User: What chemical problem does this site pose? The target is a Streptosporangiaceae protein of peptidase inhibitor family I36, possibly one domain of it, and the binder is an 81-residue minibinder.

Target sequence: MAAALLTPLVPQAAHASGFQGCPPGSICGWSGEYYSGTMVRFRLGAGCVQPAFPIRSAVNTVGSPGIPAVASFYAATGCTGQGVGGVGPTQSAPVISPPALSVMLVW

Starting binder sequence: SEEEQRKMKLKIKVFMFIQKKVKKYRKEGLSKKEISKKIKKDFKKFIKDMSDEDKKDARIYFDHILKKFLEEIAEEDAANN

Model: The site mixes greasy side chains with exposed backbone, so a binder must cover nonpolar surface without stranding polar groups. Target strands supply Val70, Met104 and Val106, while loops supply Arg43, Gly45 to Gly47, Ile67, Pro68 and Trp107. The binder meets them with its first and third helices. All structures and binding effects here are model predictions, and experiments might show something different.

User: With the starting design as the reference, what does His64Trp do in the binder's third helix?

Model: His64 lies against target Ile67 and Trp107 and hydrogen-bonds to the Ile67 backbone. The mutation is predicted to be neutral, so the reference stays. Tryptophan touches both residues but gives up the hydrogen bond, which may be dispensable or offset by the larger ring.

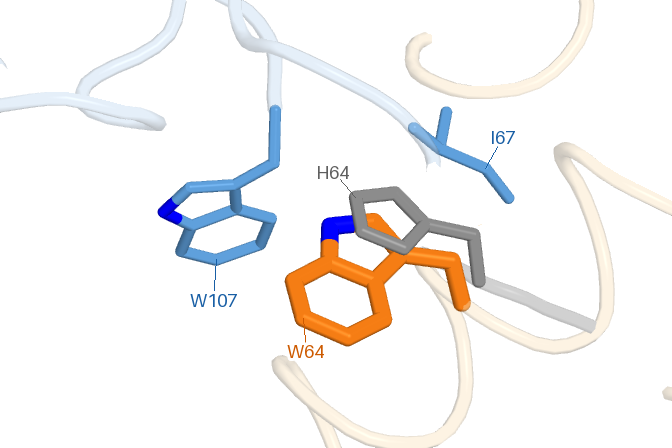
His64Trp beside target Ile67 and Trp107, with the old side chain gray, the new one orange and target residues blue. Here and below, any dashes link polar atoms that lie close in one sampled model; a bond that most other predictions lack is treated as absent in the text.

User: And His64Tyr?

Model: This replaces the same histidine against Ile67 and Trp107. Predicted binding is about unchanged, and histidine stays. Tyrosine rests on target Pro68 and Trp107, while both it and binder Ile60 lose touch with Ile67. The position seems to accept various rings that reach Trp107.

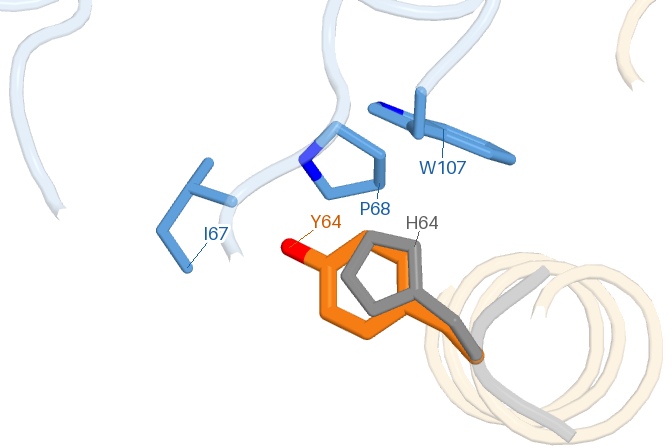
His64Tyr with target Ile67, Pro68 and Trp107.

User: What about Lys11Ile, in the first helix?

Model: Binder Lys11 runs along target Ile67, Val106 and Trp107 and hydrogen-bonds to the backbones of Pro68 and Trp107. Isoleucine is predicted to impair binding and is dropped. No reliable bound arrangement emerges, plausibly because a short hydrocarbon cannot donate those bonds.

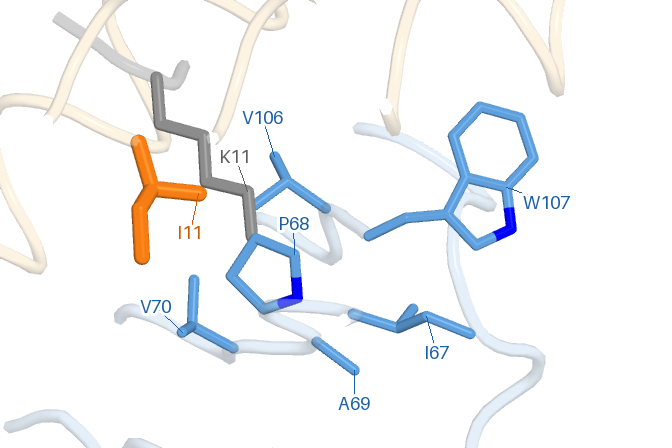
Lys11Ile with target Ile67, Pro68, Val106 and Trp107.

User: How does Lys11Glu fare?

Model: It reverses the charge of the lysine bonded to Pro68 and Trp107. The calculation disfavors it, so lysine remains. The binder's placement is again uncertain, but backbone carbonyl oxygens need donors, and a carboxylate would probably repel them.

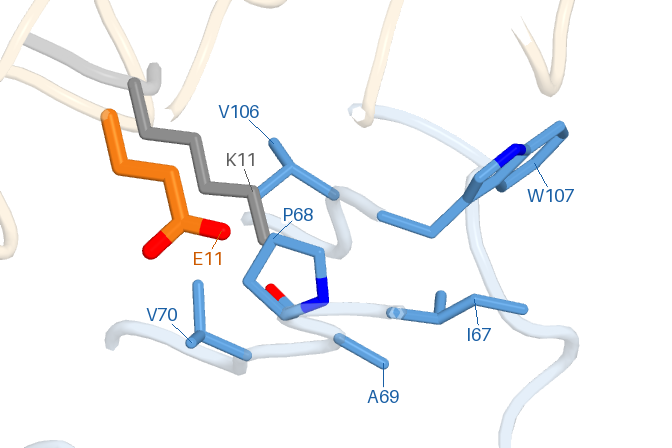
Lys11Glu with target Ile67, Pro68, Val106 and Trp107.

User: What happens with Phe15His, one turn along that helix?

Model: Binder Phe15 covers target Gly45, Gly47, Val106 and Trp107. The mutation is predicted to improve binding, and this design becomes the reference. Histidine keeps all but Gly47 and adds hydrogen bonds to the backbones of Gly45 and Trp107, while binder Gln19 gains one to the Ala46 backbone. Binder Lys11 loses its bond to Pro68, Ile60 leaves Ile67, and Glu72 comes off Trp107. A compact polar ring probably suits this exposed backbone well enough to outweigh those losses.

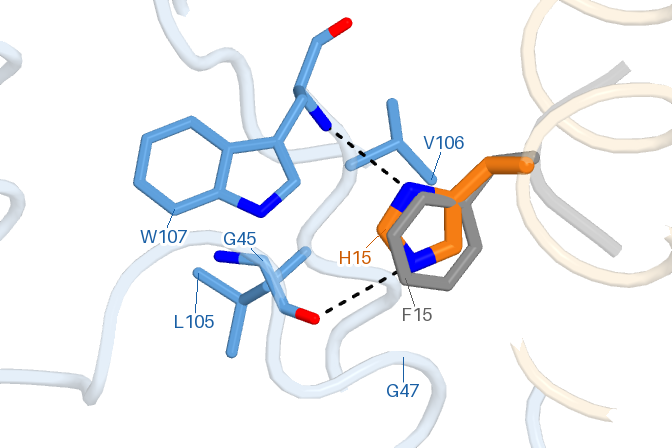
Phe15His with target Gly45, Gly47, Val106 and Trp107.

User: On that reference, what does Gln19Thr do?

Model: Binder Gln19, in the first helix, supplies the bond to the target's Ala46 backbone. Threonine is predicted to be strongly deleterious and is discarded. It makes no lasting target contact, probably being too short. Binder Lys11 regains Pro68, but His15 loses its packing on Gly45 and its bond to Trp107, and Phe69 leaves Trp107. Glutamine may therefore help seat its neighbors too.

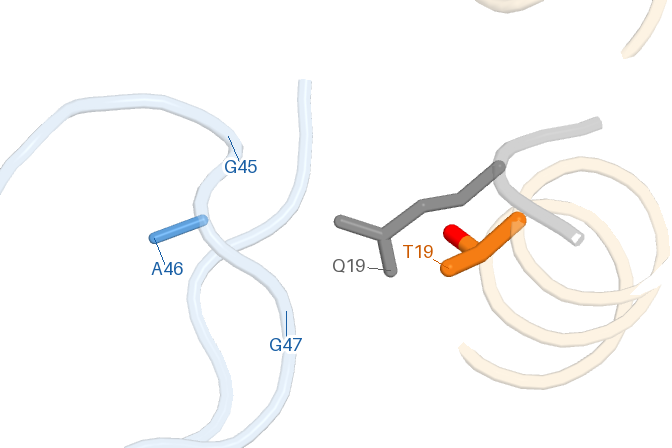
Gln19Thr with target Gly45, Ala46 and Gly47.

User: What about Lys45Glu, in the binder's second helix?

Model: Lys45 has no persistent contact with the target. Reversing its charge is predicted to be neutral, and the reference stands. Glutamate makes no such contact either, which likely explains the indifference.

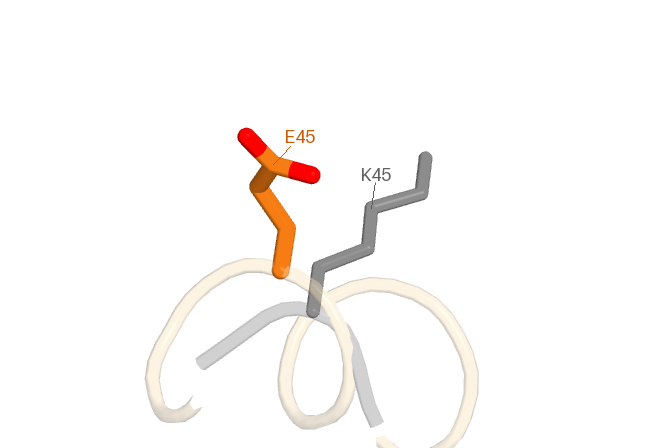
Lys45Glu, with no target residue near enough to draw.

User: And Glu28Lys, in the first helix?

Model: Binder Glu28 also lies clear of the target. The calculation shows no real preference, so glutamate stays. Lysine remains outside the interface, where charge appears to matter little.

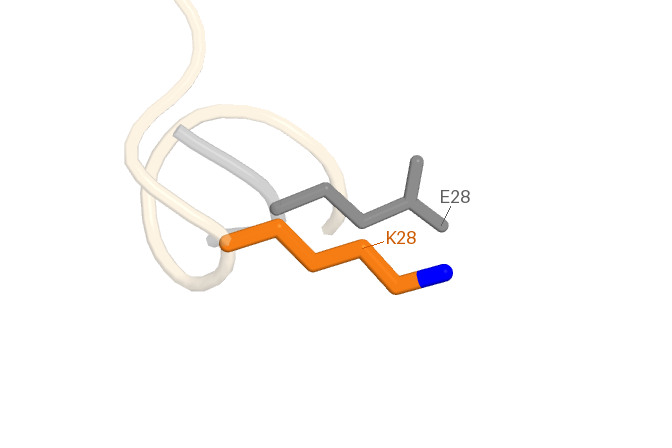
Glu28Lys, with no target residue in drawing range.

User: How does Glu72Gly turn out?

Model: Binder Glu72, in the third helix, forms a salt bridge with target Arg43. Glycine is predicted to impair binding severely and is not kept. The complex has no dependable modelled arrangement. Losing the charge pair is a likely cause, and glycine's flexibility may also loosen the helix.

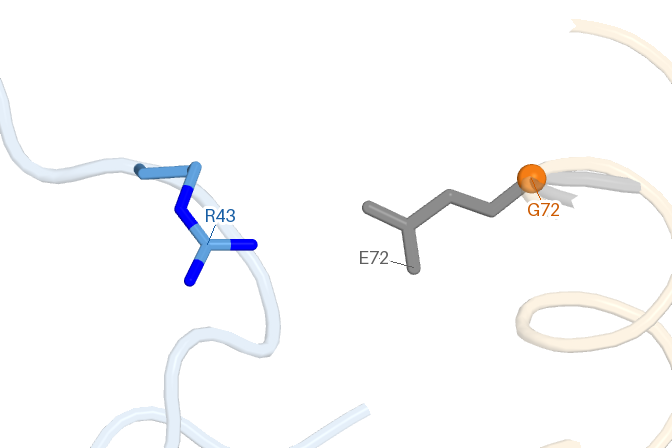
Glu72Gly laid onto the earlier design's pose, with target Arg43.

User: What does Phe69Ala do in the same helix?

Model: Binder Phe69 leans on target Trp107. The mutation is heavily disfavored by the calculation, leaving the reference as it is. No trustworthy pose results. A methyl group presumably leaves a gap beside the indole ring, and may weaken the binder's own packing.

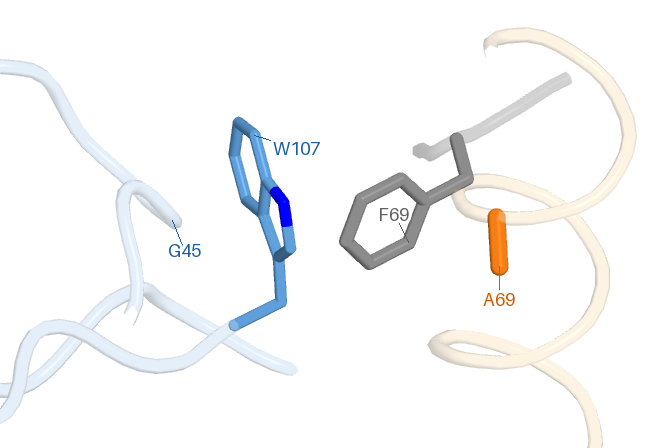
Phe69Ala with target Gly45 and Trp107.

User: And Glu72Lys?

Model: This changes the acidic partner of target Arg43 into a base. It is predicted to be deleterious, so glutamate is retained. Lysine puts a positive charge near the arginine, a likely repulsion, although binder Lys11 recovers its bond to Pro68. The penalty is smaller than glycine's, perhaps because lysine still supports a helix.

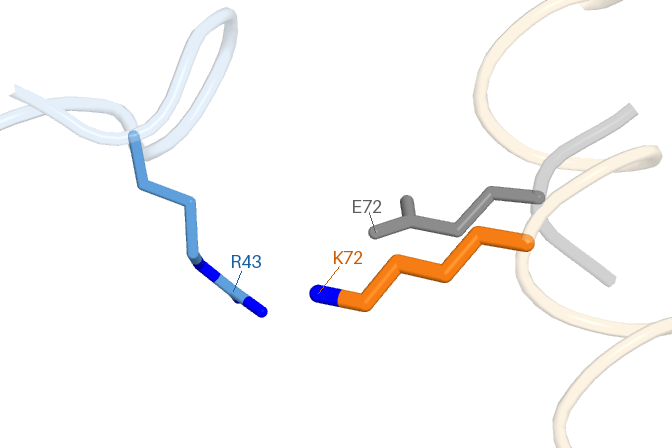
Glu72Lys with target Arg43.

User: What about His15Tyr?

Model: Binder His15 bonds to the backbones of target Gly45 and Trp107 and touches Val106 as well. Tyrosine is predicted to impair binding greatly, and histidine stays. The new ring bonds to the Gly45 and Gly47 backbones and still meets Val106, but loses Trp107. Binder Gln19 lets go of Ala46, while Lys11 regains Pro68. The longer side chain seems unable to link Gly45 with Trp107 through hydrogen bonds as histidine does.

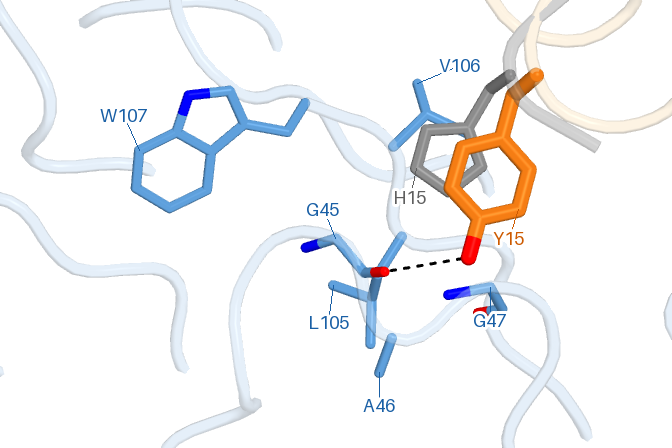
His15Tyr with target Gly45, Ala46, Gly47, Val106 and Trp107.

User: How does Lys11Ile behave with His15 present?

Model: In this reference, Lys11 lies on target Val106 and Trp107 and bonds to the Trp107 backbone. The mutation is predicted to be strongly deleterious and is set aside. Once more the binder finds no reliable placement, suggesting that His15 cannot make up for a missing donor here.

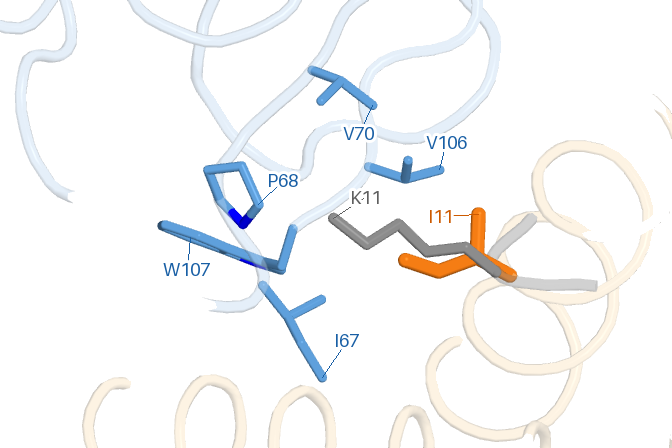
Lys11Ile in the His15 design, with target Pro68, Val106 and Trp107.

User: What happens with Lys68Ser, in the third helix?

Model: Binder Lys68 rests against target Trp107. The calculation strongly disfavors serine, so lysine remains. With the pose uncertain, the reason is tentative: lysine's long carbon chain can cover part of the indole, whereas serine has little reach and is a poorer helix former.

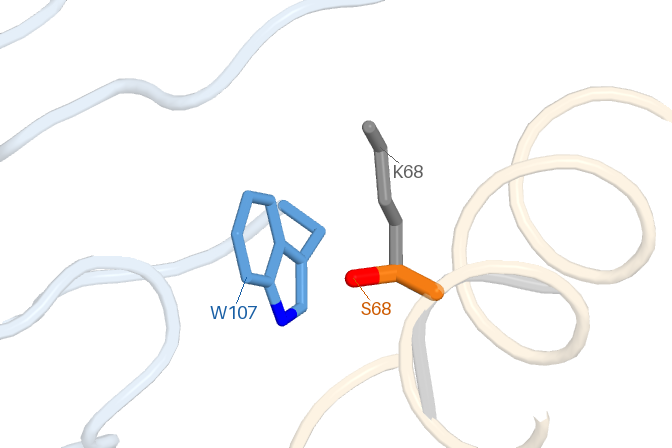
Lys68Ser laid onto the earlier design's pose, with target Trp107.

User: And Lys11Arg?

Model: The lysine again starts out touching target Val106 and Trp107, bonded to the latter's backbone. Arginine is predicted to improve binding greatly, and this design becomes the reference, carrying His15 with it. Arg11 bonds to the backbones of both Pro68 and Trp107 and lies against Val70 and Val106. Its broad guanidinium group, rich in donors, probably spans these backbone sites more readily than lysine's amine.

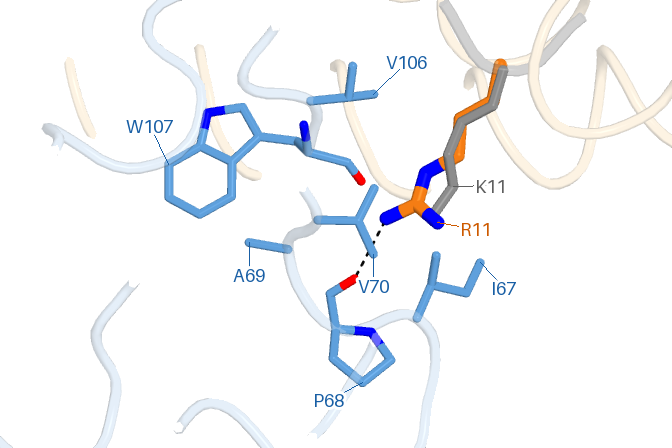
Lys11Arg with target Pro68, Val70, Val106 and Trp107.

User: From there, what does Arg11His do?

Model: Binder Arg11 links the target's Pro68 and Trp107 backbones over Val70 and Val106. Histidine is predicted to be highly deleterious and is not adopted. It touches Val106 and Trp107 and keeps the Trp107 bond, but misses Pro68 and Val70. Shorter reach and a largely absent positive charge are plausible causes.

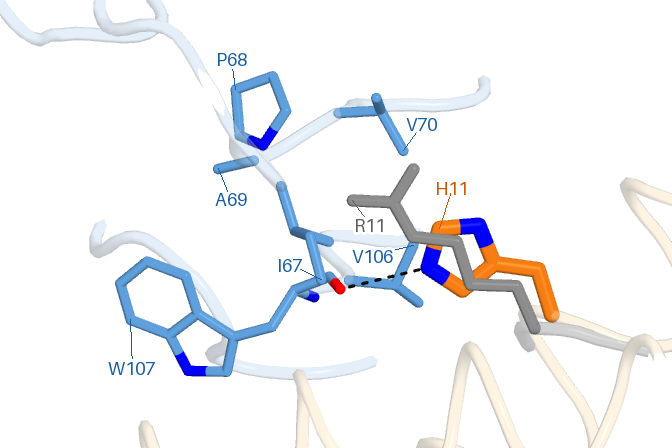
Arg11His with target Pro68, Val70, Val106 and Trp107.

User: How about Phe69Met?

Model: The binder's Phe69 ring still sits against target Trp107. The mutation is predicted to be neutral, so phenylalanine stays. Methionine makes the same contact. Taken with the alanine design, this suggests that nonpolar bulk matters here more than aromaticity.

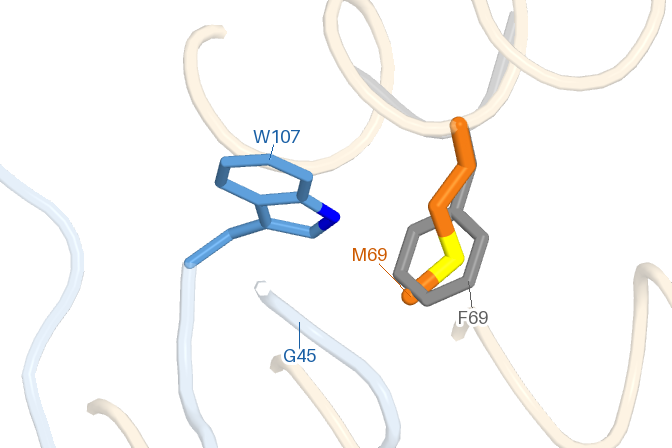
Phe69Met with target Gly45 and Trp107.

User: And Arg11Asn?

Model: This replaces the arginine that bonds to target Pro68 and Trp107 and covers Val70 and Val106. Asparagine is predicted to impair binding sharply, and arginine is kept. The new side chain only grazes those residues. Its amide can donate hydrogen bonds, but is probably too short to deliver them.

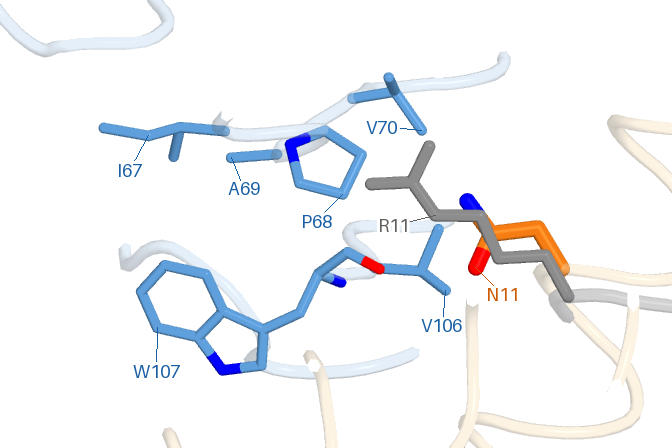
Arg11Asn with target Pro68, Val70, Val106 and Trp107.

User: Which design comes out best overall?

Model: It is the one combining Phe15His and Lys11Arg. It is predicted to bind far better than the starting design, and its interface is modelled with confidence.

Final binder sequence: SEEEQRKMKLRIKVHMFIQKKVKKYRKEGLSKKEISKKIKKDFKKFIKDMSDEDKKDARIYFDHILKKFLEEIAEEDAANN

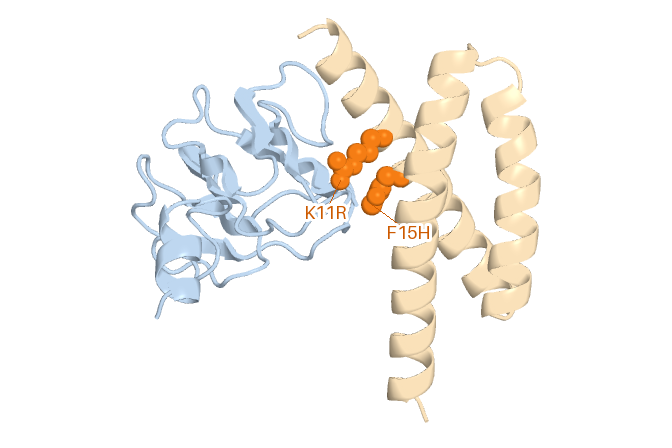
The whole final complex, with the target pale blue, the binder pale orange and the side chains changed from the start as orange spheres.

User: So what does this target want from a binder?

Model: The predictions favor first-helix side chains that hydrogen-bond to exposed target backbone. Binder position 11 calls for a long, positive donor, with arginine reaching Pro68 and Trp107. Position 15 does best with histidine, linking Gly45 and Trp107, and position 19 prefers glutamine to threonine for reaching Ala46. Beside them, binder Met8 covers target Val70, and Ile12 and Met16 cover Met104, though these positions are not varied.

On the third helix, the predictions favor enclosing target Trp107 with a ring at 64, the unvaried Ile65, a long side chain at 68 and nonpolar bulk at 69. Glutamate is preferred at 72, near target Arg43, although that salt bridge is not among the final model's listed contacts. Charge reversals at binder positions 28 and 45 make little predicted difference.

The calculation advises against short, purely nonpolar or acidic residues at 11, tyrosine at 15, small side chains at 19, 68 or 69, and glycine or lysine at 72.